This site on a Cas12f1-like TNB domain-containing protein from Thermoproteaceae poses a mixed chemical problem. A binder must satisfy the backbone hydrogen bonds of a strand edge, cover hydrophobic helical surfaces and accommodate several arginines. The run began with an 85-residue minibinder that set a strand against that edge and a helix across the helical face.

Target: MMLRDNLYNQGCLTQRQINVYSSLIRMTLGGGVKSWIQQTVDRIVMRVRRIARRHGKEPLVLIDVPNDESLRGSSLQRTLRSFAKYLENVLSWYGVYWEERRLYSTVCPRCEAGLKLVKATRHARIMACPRCGFEEERDNVPLHWALKYLPALKGEAS

Starting binder: MIEFNIAVVLPDGKIVFELKNSVDFDNDEFYAKKYSISDDDDDNDEEILLLLFVLWPFLVEFFKRKYGKDWKEKLKEFLKEFLNQ

Backbone model:
């Protein structure tokens, strides 16, 4: 069984990275899930506010919280919902627009049928809709979903 | 497939920051990616640790399902090996 991820391998860790690793280990040993939520959300919001200042524009933050039946009642679902709620509260405190929207990788943005993986190479994972013919690299499918929400943001800005 | 994503979109339709997280428990696959357009001063090591932070609840759930009562020790071993590469 093989774990797949896009995480970068690292050499020496900085003191900040050591502190982050220590926090994860403490969570493993009996935890600070609330502290993890707060630290992670604060880092995200700082980046969003920096991006807004740099571009001189009001961003929209799309938050994709899963509602899968297999998660119902799980500690994972509770943790993700708490994370999203804290993120939404902090964004609202700073006046940053947000919406909860699904940003699927495996659902067709045109017709909402299930996408199939039709080609997998070292360079690409191509998803295709058997119903309507939509085809896209898997990492880009969520972008098509995000683009469906932009008329409301553009209407506000115009 | 279980997905948790955050995307930051500008009015012109450009995504300028994205955190993508997904897990497929049936195929034992994790996926995480961070994208940011303009982050010249960020340390890549800190960004990978931020991604690991965001993955944390998925890792815990995966290890619980796979290793049961041993999940904490197995996760600790995984993190040590992953960070010592």

Nothing here was measured: all structures and outcomes were computed. Each mutant of the binder was compared with the reference, the best design up to that point.

## Mutant 1

L50V/L51I, in the first helix, left the ranking essentially unchanged. Val50 packed on target Ile44, where leucine had only grazed Thr40 and Arg43, while Ile51 lost target Leu7. Gain and loss may have cancelled, and the reference stayed.

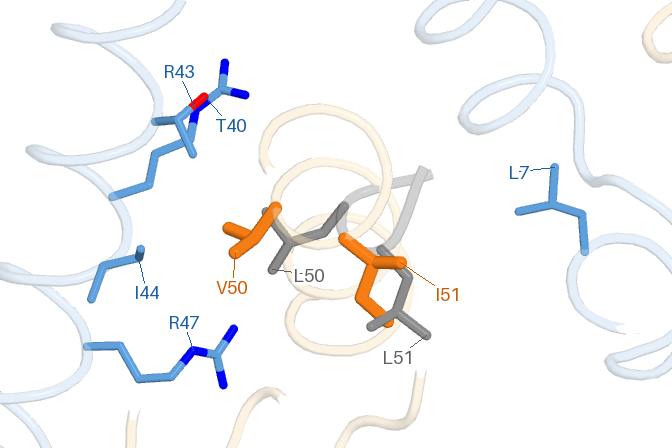
L50V/L51I near target Leu7 and Ile44, with old side chains gray, new ones orange and target residues blue. These views use one predicted model apiece and draw its polar contacts as dashes; the text follows the consensus of the predictions, so the two can differ.

## Mutant 2

E47F/F53Y/F82Y ranked level with the reference and was dropped. Phe47 gave up the salt bridge to target Arg47, but both tyrosines reached more of the target: Tyr53 added Val20, Thr40 and Arg43 while losing Leu24, and Tyr82 added Arg4 and Leu13.

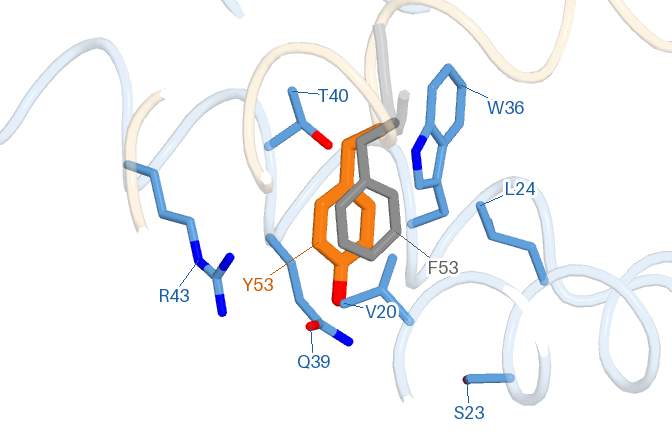
F53Y with target Val20, Trp36, Thr40 and Arg43.

## Mutant 3

With E46D/L49M/L52I, predicted affinity hardly moved. Asp46 formed a salt bridge with target Arg16, Met49 reached target Gln17 and Ile52 met target Tyr21. These additions brought no net benefit and were not kept.

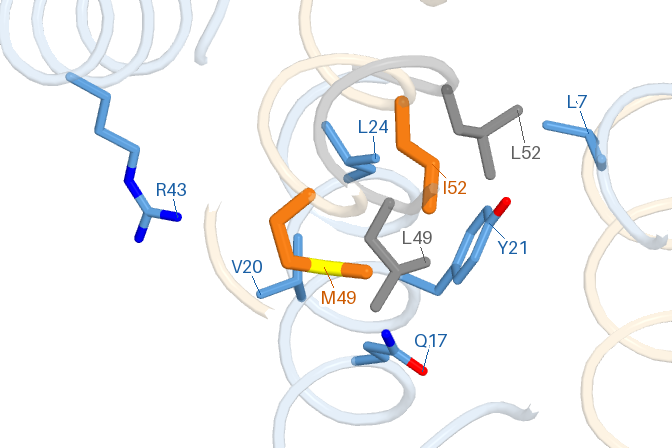
L49M/L52I with target Gln17, Val20 and Tyr21.

## Mutant 4

V9T/E46A/L49F also ranked about the same, leaving the reference in place. Polar Thr9 preserved the strand pairing with target Leu60 but lost the packing on Leu62. Phe49 added target Arg43, and position 46 had no stable partner before or after.

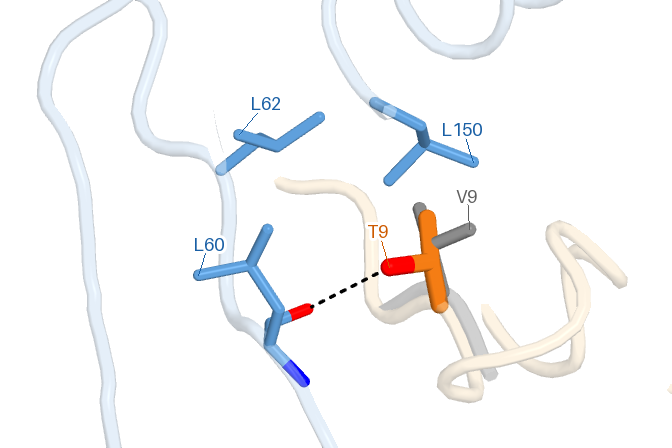
V9T with target Leu60, Leu62 and Leu150.

## Mutant 5

F4Q/W56L was predicted to bind more tightly and became the reference. In the first strand, Gln4 abandoned most of the phenylalanine's contacts, including target Leu80 and Phe83, retaining only Pro66. In the first helix, Leu56 kept target Thr28 and Trp36 and added Leu24 and Ile25. Leucine may fit this hydrophobic patch better than the bulky indole, though the substitutions were not separated.

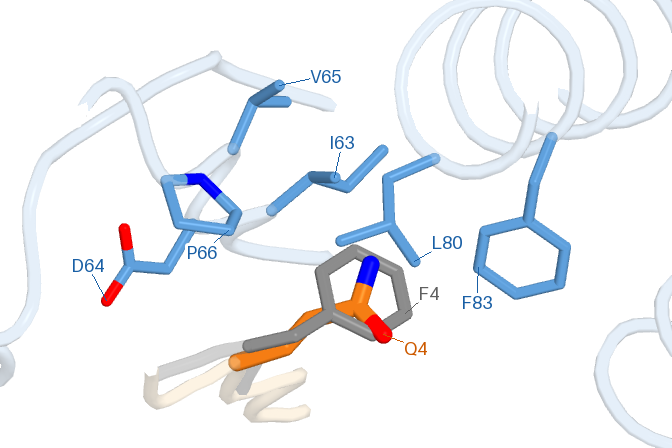
F4Q with target Pro66, Leu80 and Phe83.

## Mutant 6

K20I/F53M/L83T ranked lower and was discarded. Ile20 could not make the lysine's salt bridge to target Asp139 or its hydrogen bond to Ser105. Met53 lost target Val20 and Tyr21, and Thr83 also left Tyr21. Thinner cover over that tyrosine plausibly contributed.

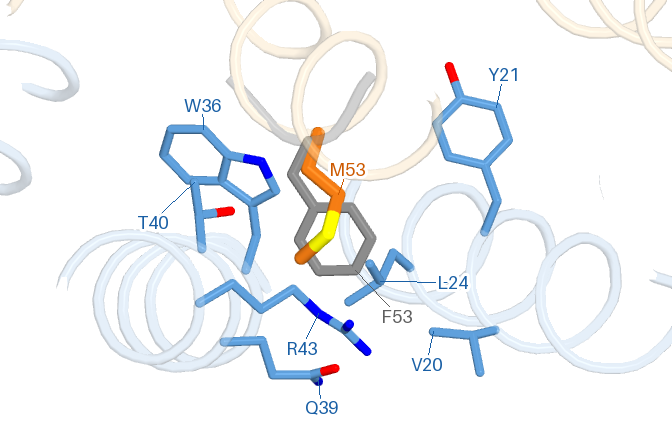
F53M with target Val20, Tyr21 and Trp36.

## Mutant 7

Predicted affinity decreased sharply with L75E/F78M, so the reference stood. In the second helix, Met78 lost the ring's packing on target Met1 and Leu3. Glu75 put a carboxylate against target Ile25, where leucine had merely brushed Leu29. Either lost packing or a poorly solvated charge could have been costly.

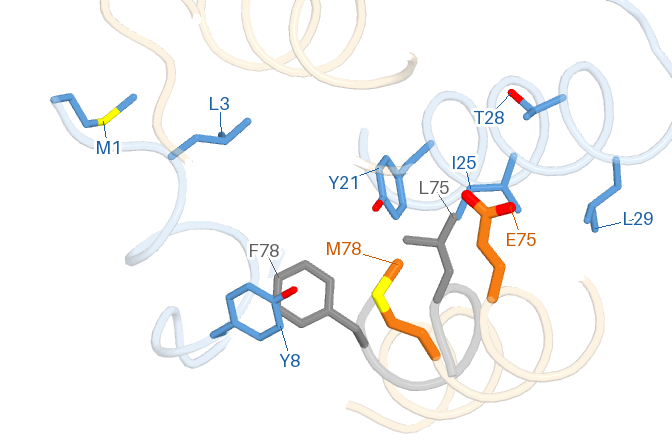
L75E/F78M with target Met1, Leu3, Ile25 and Leu29.

## Mutant 8

V9I/A32D/E47D ranked higher and was carried forward. Ile9 held the strand pairing and target Leu62, exchanging Leu150 for Ala146. Asp47 kept the salt bridge to target Arg47, and Asp32, like the alanine, made only glancing contact. These small shifts do not clearly explain the gain.

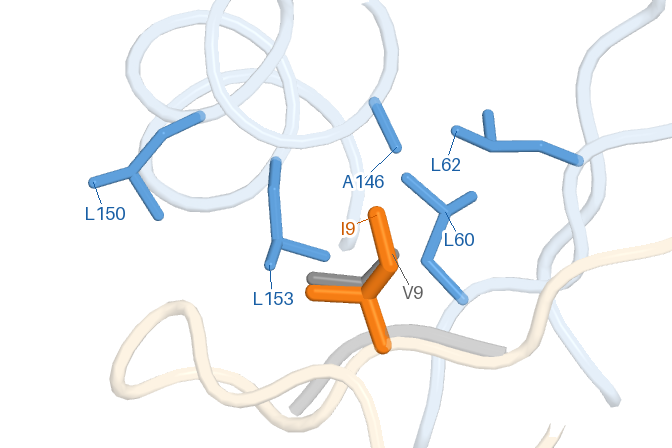
V9I with target Leu62, Ala146 and Leu150.

## Mutant 9

I2H/L56M ranked far lower and was rejected. No reliable complex emerged, so its contacts are unknown. Ile2 had rested on target Pro66, Asp68 and Leu71, and Leu56 on the patch around target Ile25; both sites may prefer branched aliphatic side chains.

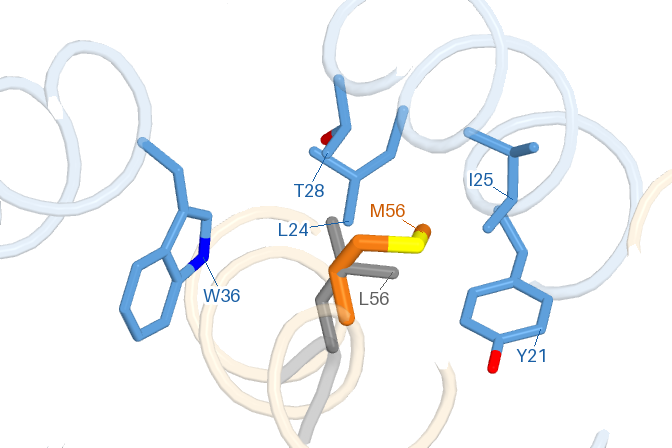
L56M with target Leu24, Ile25, Thr28 and Trp36.

## Mutant 10

Q4F/I9V/D32A, three reversions, made no real difference to the ranking, and the reference was retained. Phe4 recovered target Leu80 and Phe83, Val9 returned to target Leu150, and Ala32 only skimmed target Asn6. This indirectly suggests that the unreverted Leu56 and Asp47 mattered more to the earlier gains.

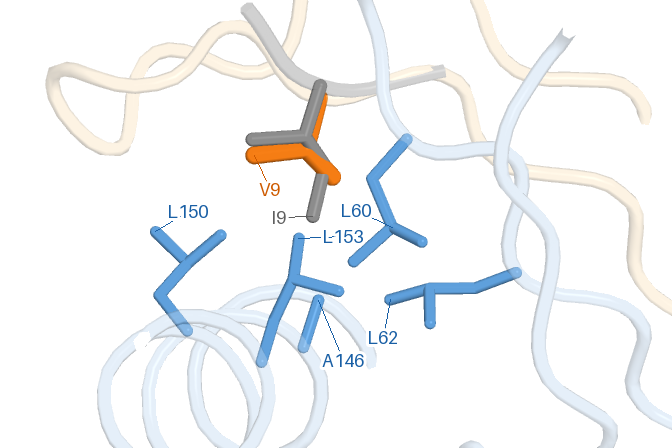
I9V with target Leu62, Ala146 and Leu150.

## Mutant 11

E3Q/K20Q/F82M was predicted to bind much more weakly and was set aside. The glutamines still made hydrogen bonds, but the salt bridges from Glu3 to target Arg138 and from Lys20 to target Asp139 were gone. Met82 shifted from target Leu3, Leu7 and Leu13 to Ile18 and Tyr21. The Lys20 bridge had also vanished in mutant 1 without penalty, so its loss alone is an unlikely explanation.

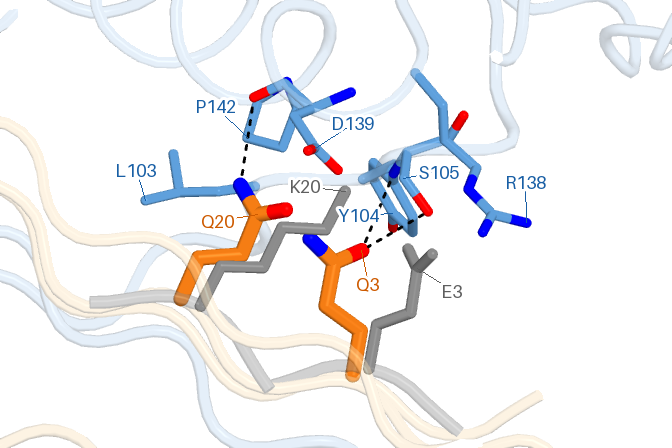
E3Q/K20Q with target Ser105, Arg138 and Asp139.

## Mutant 12

For D43W/L49M/F82L, the ranking fell steeply, and the reference remained. The binder could not be placed with confidence. Asp43 had paired with target Arg47, Arg50 and Arg54, salt bridges that tryptophan cannot make, and Phe82 had covered target Leu3, Leu7 and Leu13. These positions are likelier causes than Met49, which mutant 3 had tolerated.

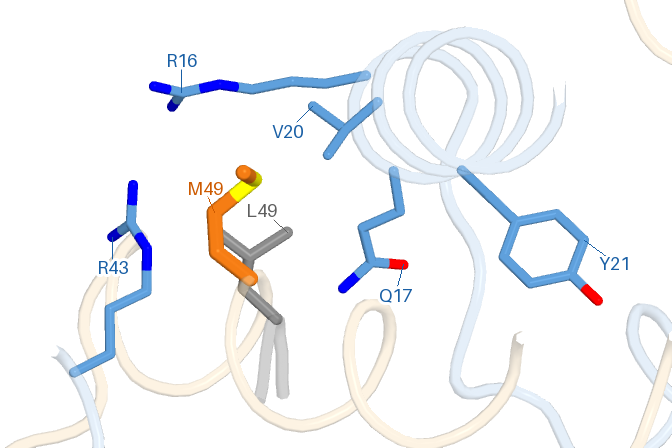
L49M with target Gln17 and Val20.

## Mutant 13

G13W/L52I/R65S ranked much lower and was not adopted. Its docking was again uncertain. Tryptophan replaced a loop glycine just within reach of target Leu147 and Leu150, possibly straining the turn, and serine removed the arginine that bonded to the backbone of target Ser70. Leu52 had packed on target Leu13 and Tyr21, but isoleucine had been accepted there in mutant 3.

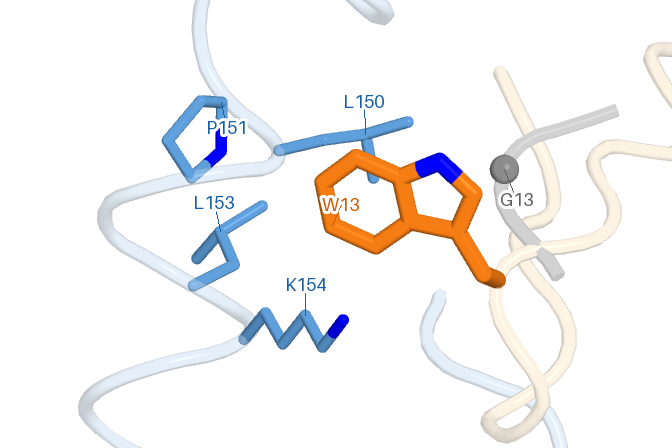
G13W with target Leu150, Pro151 and Lys154.

## Mutant 14

Predicted affinity increased with N5T/A7V/D41P, which became the reference. Thr5 and Val7 preserved the backbone pairing with target Asp64 and Leu62, and Val7 joined position 5 in packing on target Leu103. Both new residues are β-branched and may have stabilized the strand. Pro41, like the aspartate, had no lasting target contact, so any contribution was probably conformational.

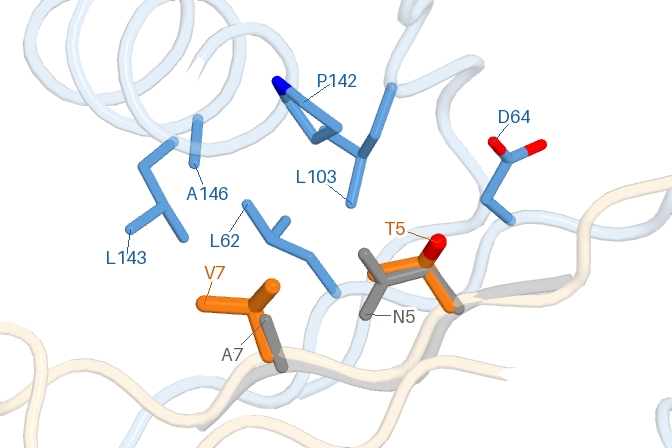
N5T/A7V with target Leu62, Asp64 and Leu103.

## Mutant 15

L49M/L51F ranked far lower and was discarded. Met49 kept target Gln17 and Val20 and added Tyr21, whereas Phe51 left target Asn6 and Leu7 for Gln10. Since Ile51 had lost Leu7 without evident cost, the ring's bulk is a more plausible cause than that missing contact.

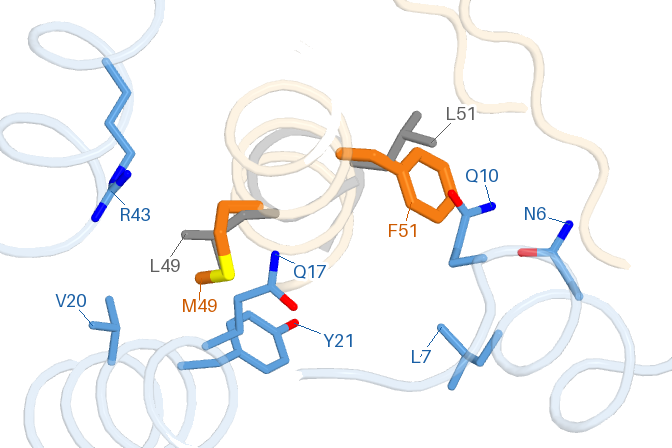
L49M/L51F with target Leu7, Gln10, Val20 and Tyr21.

## What the target wants

The best design was mutant 14, carrying F4Q/N5T/A7V/V9I/A32D/D41P/E47D/W56L. It ranked far higher than the start, with a confidently predicted interface.

Final binder: MIEQTIVVILPDGKIVFELKNSVDFDNDEFYDKKYSISDDPDDNDEDILLLLFVLLPFLVEFFKRKYGKDWKEKLKEFLKEFLNQ

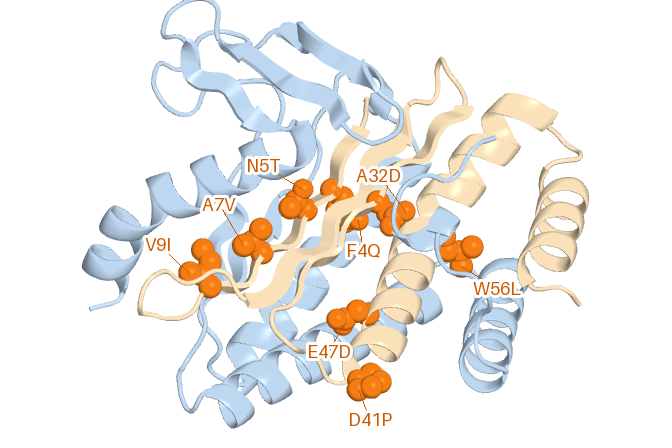
The final complex, with the target pale blue, the binder pale orange and side chains changed from the start as orange spheres.

The predictions favored a binder strand with β-branched residues at 5, 7 and 9, paired with target Asp64, Leu62 and Leu60. On the helical face they favored binder Leu56 against target Leu24, Ile25 and Trp36, with an aromatic residue at 53 and further rings at 78 and 82 covering the target's N-terminus. Around these, the preferred designs kept binder Asp43 facing the arginine cluster, and Glu3 and Lys20 opposite target Arg138 and Asp139. Binder positions 4, 46 and 49 appeared more forgiving.

Because substitutions always came in groups, the warnings are inferences. The predictions argued against bulky rings at binder positions 13, 43 and 51, a charge at 75, and replacing Ile2, Leu56 or the interface aromatics with more polar or more flexible side chains, although tyrosine was tolerated at 53 and 82. Extra contacts alone did not ensure a higher rank.